# A nanobody against a bacterial DUF5615 domain-containing protein

The target, a DUF5615 domain-containing protein: MKIKLYLNENLSDDIAKRLRADGIDAVSSHETGMDTRDDHTQMQFAVSRERAIVSINKKDFIRIHLEYLKNGREHWGVILSNDIDHSVIYRRLLRLVGMLQADDIKNQLRRLHDFRR

The starting nanobody, numbered sequentially along its chain: QVQLVESGGGVVQPGRSLRLSCAASGSTENIVTMGWYRQAPGKQRELVASITRVGPLTNYADSVKGRFTISRDNSKNTMYLQMNSLKPEDTAVYYCYAQYLTEDDSDDLDVDRYWGQGTQVTVSS

Computed backbone of the complex, before any changes:
């Protein structure tokens, strides 16, 4: 099963649009009207849609991930990036989705830095 | 700061069992998930199983569900993979991994995974 992506509000919806042009199931918080909601609410939405959440807000989403694990709450993946050029984020996301299936990232946290090649 | 040592690999006939172990040492208090990947020659590394160090979650690749069981002993900082009903398709180098995470305000903790050296599992008649 392919990874489905949900991009947090700090990421341009242009990334999601470009990924969709490449055949990847990606949406942004801006496109879903969630961009004004807090991080827990956005996480809950991504989980309800079976999507991995993508964010540059590493501290908050590390905390959310740990909370989910401690409470036995499942999620479809947390993907973290440094605040870098959005074209680089796009290319790393494309590489990540090309290398992994949904089960590879379920309940896991991954960093886009690991997909820089 | 974290070292992982795998053991328990070997050569077995189809239908037999092996138990892999992965012992973690060093600064292990921030390990949040451990698991196993495997890599067969000419293939990409693939997830086999994972287990959270805190909380009850396990995850398995579809190809091993019902045959493999992951478990942990936190008092020994050791993770186990019980591999039953082994098939030739399970032949690979098995790598344990540990994900290390902290909550802090610094950007200098970007290291997220440690890997073991790998242990060979060969299933052949």
């Amino acid at each position: 099963m392919k990874i489905k992506l949900y991009l947090n509000e700090n990421l341009s919806d242009d990334i999601a649009k470009r990924l969709r042009a490449d055949g990847i199931d990606a949406v942004s918080s801006h496109e879903t009207g969630m961009d004004t909601r807090d991080d827990h609410t956005q996480m809950q939405f991504a989980v309800s849609r079976e999507r991995a959440i993508v964010s540059i807000n590493k501290k908050d989403f590390i905390r959310i991930h740990l909370e989910y694990l401690k409470n036995g709450r499942e999620h479809w993946g947390v993907i973290l990036s440094n605040d870098i050029d959005h074209s680089v984020i796009y290319r790393r996301l494309l590489r990540l989705v090309g290398m992994l299936q949904a089960d590879d990232i379920k309940n896991q946290l991954r960093r886009l830095h690991d997909f820089r090649r | 700061q974290v070292q992982l040592v795998e053991s328990g690999g070997g050569v077995v006939q189809p239908g037999r069992s092996l138990r892999l172990s992965c012992a973690a040492s060093g600064s292990t208090e921030n390990i949040v998930t451990m698991g196993w990947y495997r890599q067969a020659p000419g293939k990409q590394r693939e997830l086999v199983a994972s287990i959270t160090r805190v909380g009850p979650l396990t995850n398995y690749a579809d190809s091993v569900k019902g045959r493999f069981t992951i478990s942990r002993d936190n008092s020994k900082n050791t993770m186990y993979l019980q591999m039953n009903s082994l098939k030739p398709e399970d032949t690979a180098v098995y790598y344990c991994y540990a994900q290390y995470l902290t909550e802090d305000d610094s950007d200098d903790l970007d290291v997220d995974r440690y890997w073991g050296q790998g242990t060979q599992v060969t299933v052949s008649s």

All structures and changes in binding here come from computation, not experiment.

## CDR2 and CDR3 at the starting interface

The first mutant, Gly55→Ala/Pro56→Ala/Tyr100→Phe, greatly underperforms the starting design, our initial reference, in silico. In CDR2, Gly55 grazes target Leu69 and Lys70 while Pro56 rests on target Gly72; CDR3's Tyr100 has no lasting contact. The mutant cannot be placed reliably, so the cause stays open.

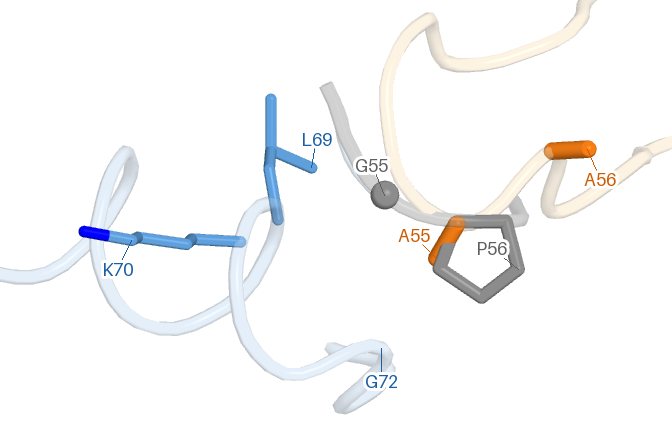
Gly55→Ala/Pro56→Ala near target Leu69, Lys70 and Gly72, with old side chains gray, new ones orange and target residues blue. Throughout, dashed lines are the polar contacts of just the one model drawn; the description keeps to bonds found in a majority of the models.

Pro56→Trp/Gln99→Trp is expected to hurt badly. In the reference, Gln99 of CDR3 hydrogen-bonds to the backbone of Leu109 in a target strand. Tryptophan may be too bulky at either position, but there is no dependable complex to check.

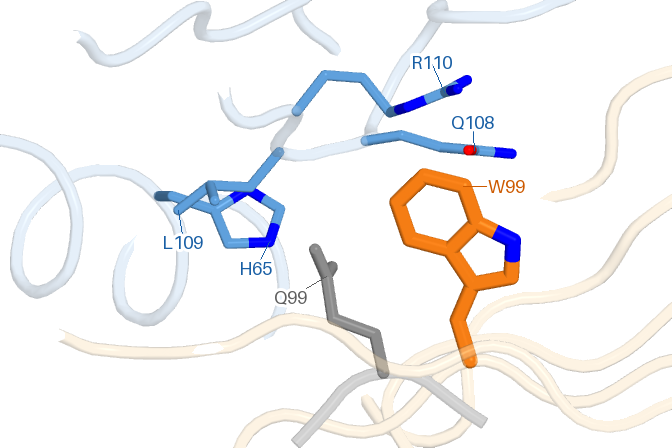
Gln99→Trp beside target His65, Gln108, Leu109 and Arg110.

With Pro56→Glu/Asn59→Ile, the nanobody underperforms severely in silico. Its Asn59 normally hydrogen-bonds to the backbone of target Asp103, which an isoleucine side chain cannot do. The binding mode becomes uncertain, and losing the proline could matter just as much.

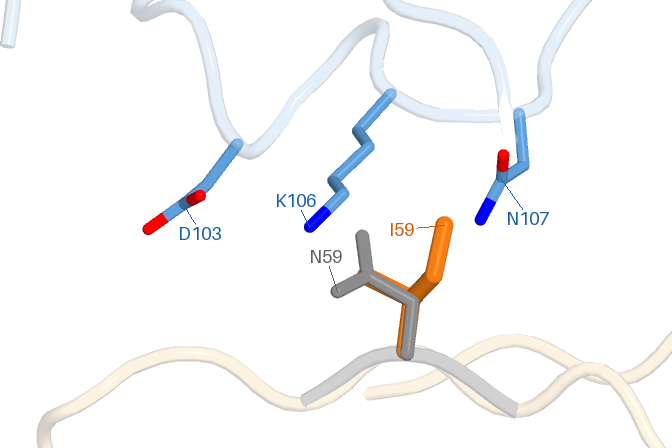
Asn59→Ile, laid onto the reference pose, near target Asp103, Lys106 and Asn107.

Thr52→Asn/Asp112→Glu is expected to hurt. Binder position 52 still touches target Leu69, but Glu112 gives up the aspartate's contact with target Arg111. Elsewhere in CDR3, Leu101 leaves target Leu109 and Glu103 leaves target Leu66. These losses apparently outweigh a new contact between the binder's own Leu109 and target Arg63.

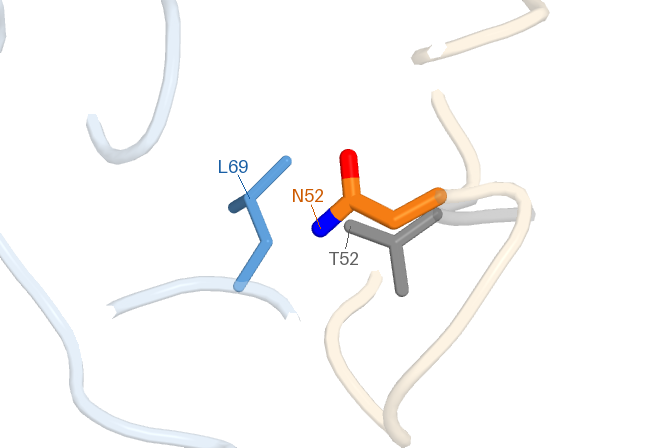
Thr52→Asn beside target Leu69.

In silico, Gln99→Glu/Leu101→Phe underperforms by a wide margin. Both original CDR3 residues engage target Leu109, by hydrogen bonding and packing respectively. Glutamate lacks glutamine's amide donor, a plausible problem, although no reliable pose is available to confirm it.

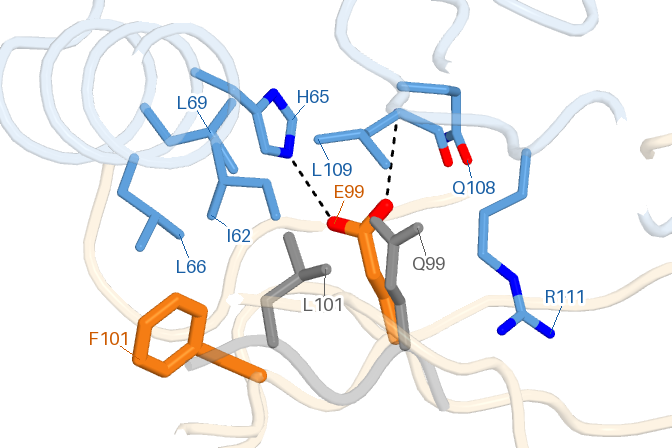
Gln99→Glu/Leu101→Phe among target Ile62, His65, Leu66 and Leu109.

Val54→Ile/Leu101→Tyr/Asp110→Lys underperforms the reference in silico. Binder position 54 moves from target Lys70 to Leu69, and position 101 from target Leu109 to Leu66, which binder Glu103 no longer touches. Reversing the charge at 110 removes a salt bridge to target Arg111, a likely cost that this mutant does not isolate.

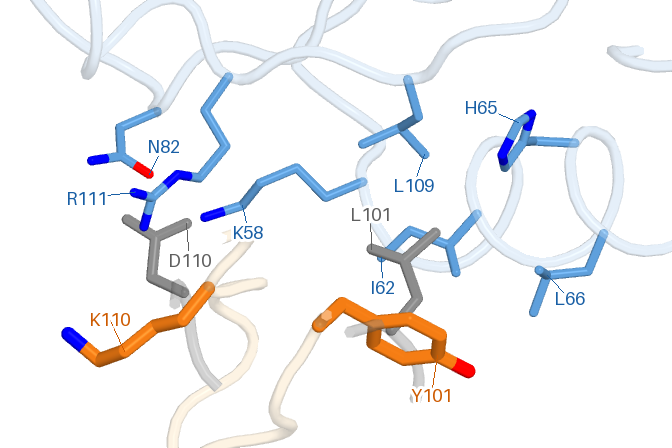
Leu101→Tyr/Asp110→Lys with target Lys58, Leu66, Leu109 and Arg111.

The combination Gly55→Thr/Leu57→Phe/Tyr97→His is expected to hurt greatly. Binder Leu57 lies against the target's loop residues Gly72, Glu74 and Asn107, and binder Tyr97 hydrogen-bonds to target Gln108. The shorter histidine might not reach, but the mutant docks too uncertainly to blame any one replacement.

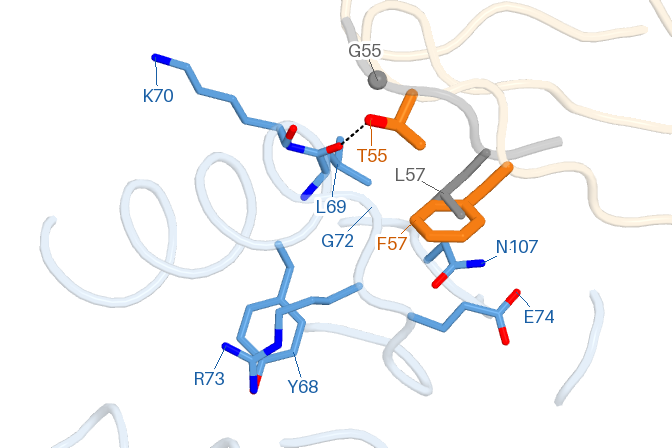
Gly55→Thr/Leu57→Phe near target Leu69, Gly72, Glu74 and Asn107.

Leu57→Ile/Asp112→Gly underperforms in silico. Isoleucine branches closer to the backbone and may fit the target loops differently, while glycine removes the side chain beside target Arg111. Neither idea can be checked, since the model finds no convincing arrangement.

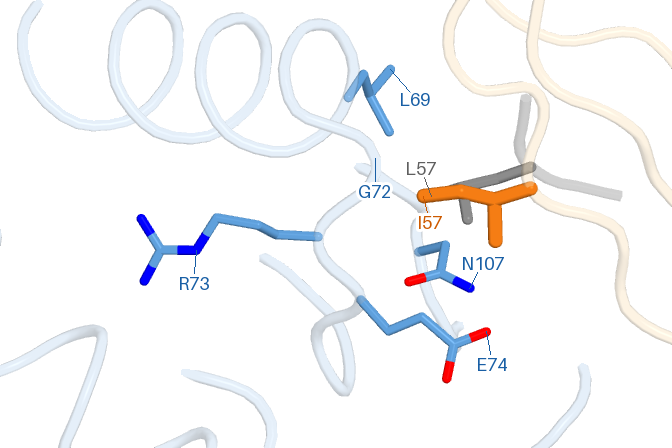
Leu57→Ile facing target Gly72, Arg73, Glu74 and Asn107.

## CDR2 and the target's helix end

Val54→Tyr/Gly55→Val far outperforms the starting design in silico and becomes the reference. Tyr54 covers target Leu69 as well as Lys70, and Val55 takes over the contact with target Gly72 from binder Pro56. The larger side chains plausibly enclose the end of the helix better, though their contributions cannot be separated. Binder Val32 also reaches target Leu69, Asn59 switches its backbone partner from target Asp103 to Lys106, and framework Lys65 forms a salt bridge with target Asp103.

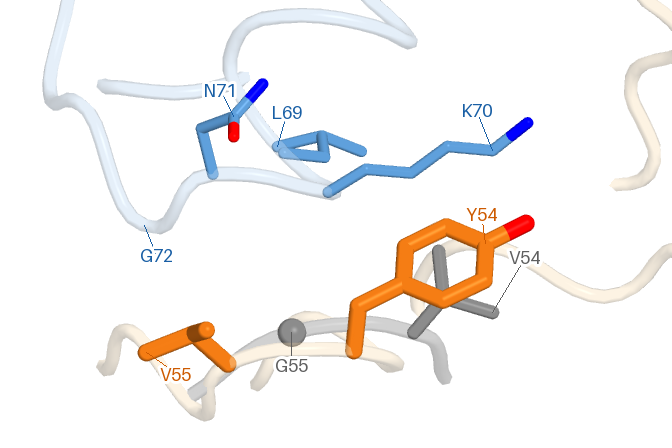
Val54→Tyr/Gly55→Val around target Leu69, Lys70, Asn71 and Gly72.

On that background, Leu57→Phe/Leu101→Tyr/Arg113→Tyr is expected to help, and all three replacements carry forward. Phe57 keeps leucine's partners and adds target Leu69 and Arg73, while Tyr101 settles on target Ile62 and Leu66. Tyr113 lies against target Arg111, probably relieving repulsion between the old arginine and target Arg110.

The pose shifts too: binder Asn59 gains hydrogen bonds to target Gln108 and the Asp103 backbone, while framework Leu47 leaves target Asp104. Phe57 and Tyr101 each appear in earlier unsuccessful mutants, a reminder that a combination's result does not pass judgment on every member.

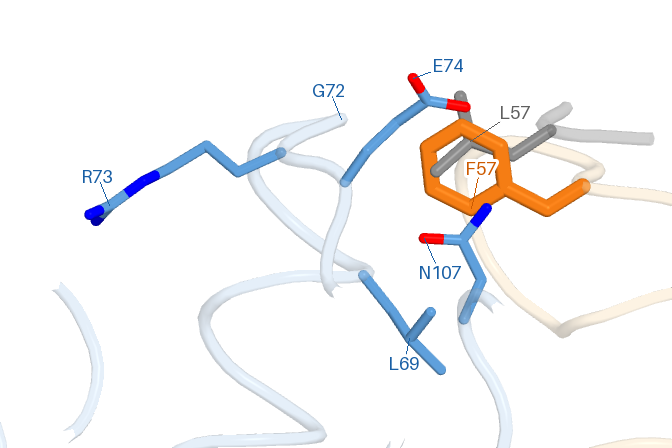
Leu57→Phe against target Leu69, Gly72, Arg73, Glu74 and Asn107.

Phe57→Arg/Leu109→Phe underperforms this reference heavily in silico. Arg57 gains a salt bridge to target Glu74 and a hydrogen bond to the Gly72 backbone, but abandons target Leu69 and Arg73. In CDR3, Phe109 loses target Ile62, and Asp110 stops packing against target Lys58. The new polar bonds seem a poor exchange for that packing.

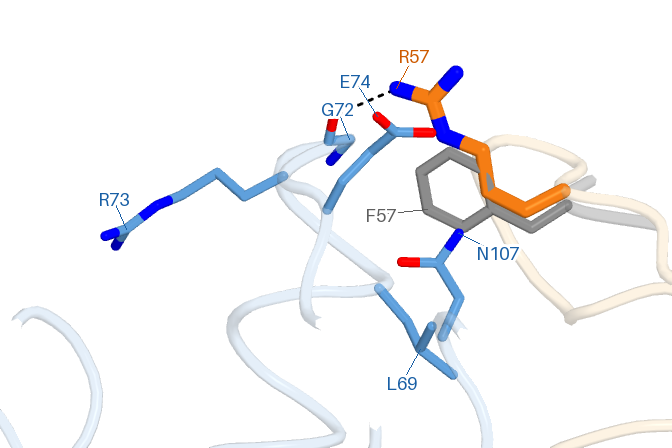
Phe57→Arg with target Leu69, Gly72 and Glu74.

Thr52→Phe/Tyr101→Leu/Asp107→Gly is expected to hurt substantially. Phe52 spreads from target Leu69 onto Leu66 and Lys70, perhaps crowding its neighbours, since binder Tyr54 loses target Leu69 and binder Val55 loses target Gly72. In CDR3, Leu101 misses target Ile62, and Gly107 forfeits a salt bridge to target Lys59. New framework contacts do not make up the difference.

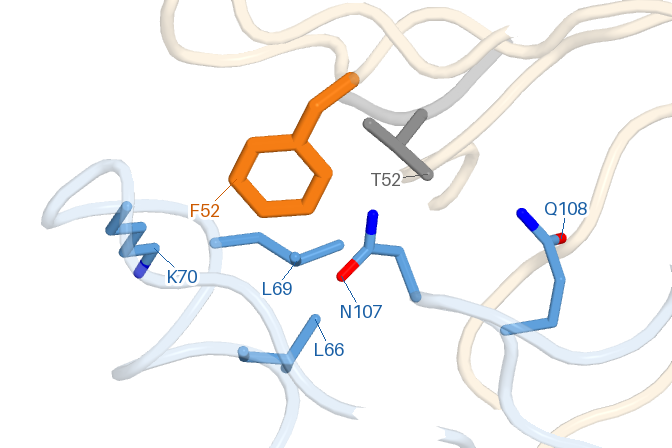
Thr52→Phe beside target Leu66, Leu69 and Lys70.

Ser50→Gly/Thr52→Gly underperforms sharply in silico. Binder Ser50 only brushes target Gln108, whereas Thr52 sits against target Leu69. Glycines strip those side chains and may loosen CDR2, though without a well-defined complex this remains an inference.

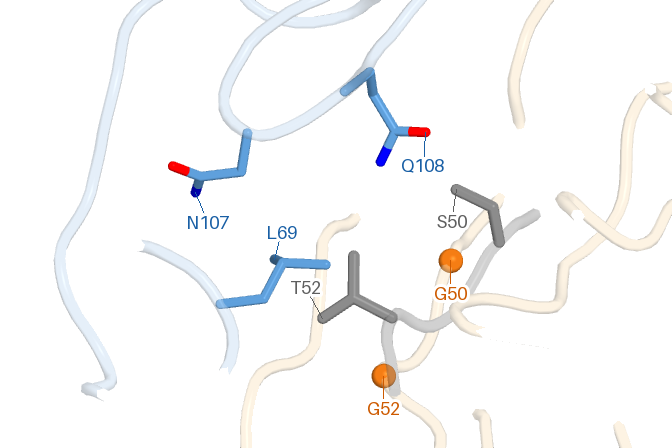
Ser50→Gly/Thr52→Gly near target Leu69, Asn107 and Gln108.

## The CDRs along the helix and neighbouring strand

Tyr54→His/Tyr101→Phe is expected to hurt a great deal. His54 retains target Lys70 but loses Leu69, whereas Phe101 keeps both target Ile62 and Leu66. That points toward position 54, although binder Asp110 also loses its packing with target Lys58, and the missing hydroxyl at 101 could contribute.

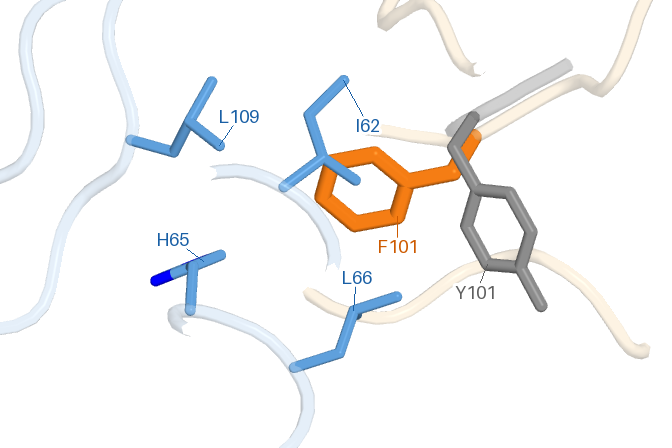
Tyr101→Phe among target Ile62, His65, Leu66 and Leu109.

Tyr54→Phe/Tyr101→Trp roughly matches the reference in silico and is not kept. Phe54 covers target Leu69 and Lys70 as tyrosine does, suggesting that the ring matters more than its hydroxyl. Trp101 stays on target Leu66 but leaves Ile62, with no evident net cost to the pair.

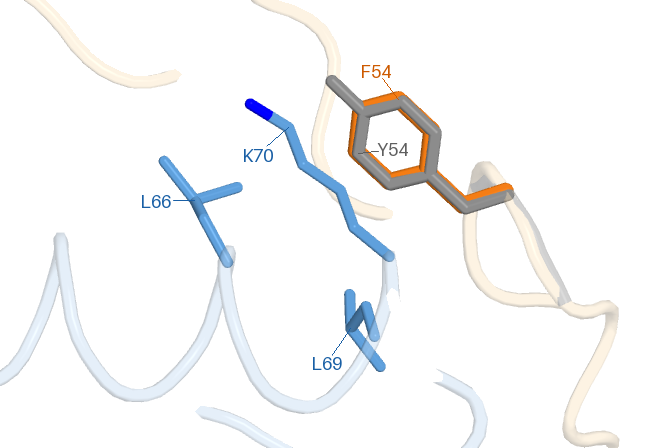
Tyr54→Phe beside target Leu66, Leu69 and Lys70.

In silico, Val111→Trp/Tyr113→Asn greatly underperforms. Trp111 preserves valine's packing and its backbone hydrogen bond to target Arg111, and even adds target Leu80 and Arg110. However, Asn113 no longer holds target Arg111, and binder Asp110 loses its packing against target Lys58. Either the lost ring or the added bulk could be responsible.

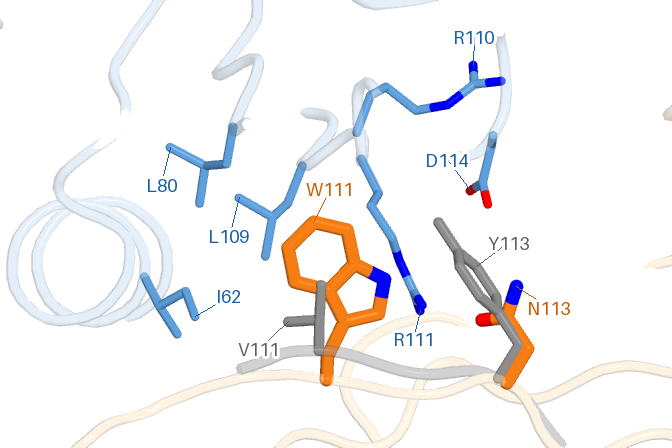
Val111→Trp/Tyr113→Asn with target Ile62, Leu80, Arg110 and Arg111.

Tyr54→Lys/Tyr101→His is expected to hurt severely. Lysine would put a positive charge by target Lys70, and histidine offers target Ile62 and Leu66 a smaller, more polar ring. Both explanations are tentative because the mutant has no trustworthy placement.

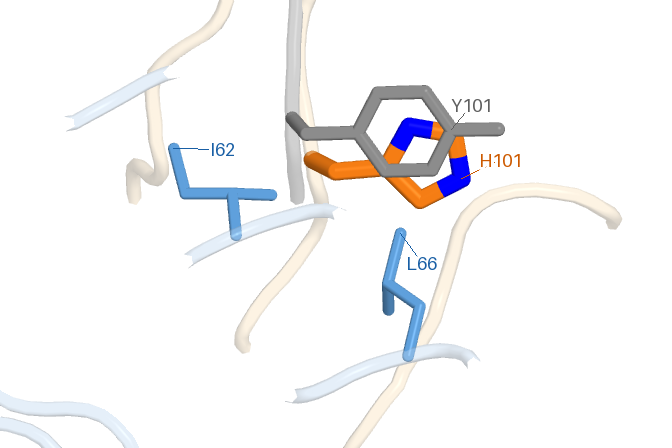
Tyr101→His near target Ile62 and Leu66.

Val32→Ile/Tyr101→Ile outperforms the reference in silico and replaces it. Ile32 in CDR1 stays on target Leu66, and Ile101 keeps target Ile62 and Leu66, so an aromatic appears unnecessary there. Binder Leu109 loses target Arg63. The isoleucines may fit this hydrophobic face more snugly, but the contacts alone do not explain the gain.

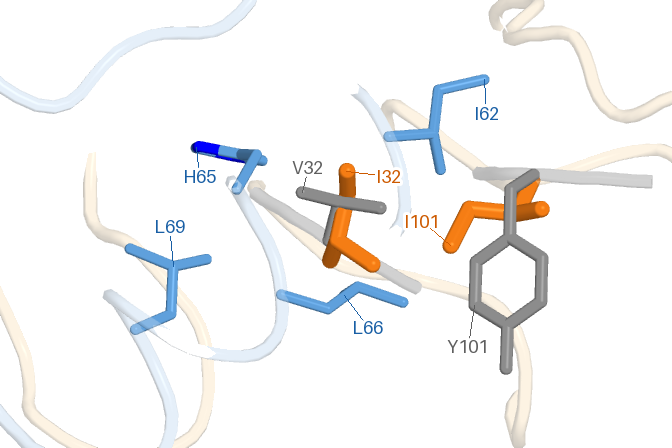
Val32→Ile/Tyr101→Ile against target Ile62, His65, Leu66 and Leu69.

## The whole interface

The best design carries Val32→Ile/Val54→Tyr/Gly55→Val/Leu57→Phe/Leu101→Ile/Arg113→Tyr. It far outperforms the start in silico, with a confidently modelled interface.

Its sequence: QVQLVESGGGVVQPGRSLRLSCAASGSTENIITMGWYRQAPGKQRELVASITRYVPFTNYADSVKGRFTISRDNSKNTMYLQMNSLKPEDTAVYYCYAQYITEDDSDDLDVDYYWGQGTQVTVSS

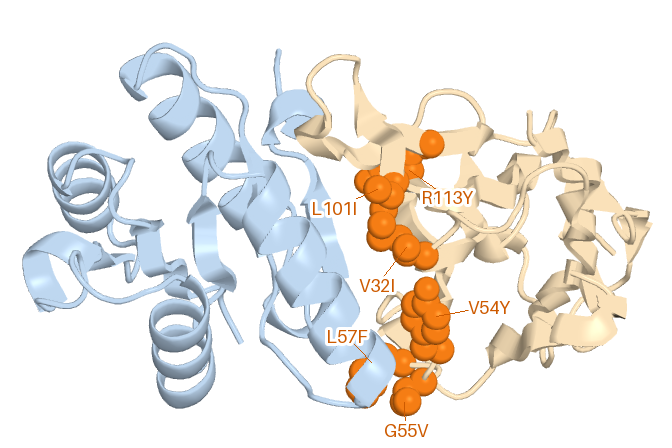
The final complex, with the target pale blue, the binder pale orange and side chains that differ from the start as orange spheres.

The predictions favor hydrophobic cover along the target helix at Ile62, Leu66 and Leu69, continuing onto the loop at Gly72. The binder supplies it with isoleucines at 32 and 101, a compact Thr52, tyrosine or probably phenylalanine at 54, and Val55, Phe57 and Leu109. Binder Val111 and Tyr113 extend the packing onto the target strand.

They also favor polar anchors around that surface: hydrogen bonds from the amides of binder Asn59 and Gln99 and the backbone of Val111, plus salt bridges from binder Lys65, Asp110 and Asp112 to target Asp103, Lys58 and Arg111, respectively.

The modelled results argue against positive charge at binder positions 54, 57 and 110, glycine in place of contacting side chains, and large aromatics at 52, 109 or 111, although each was tried only in combination. Extra contacts are not expected to help much if they cost the packing already established on the helix and strand.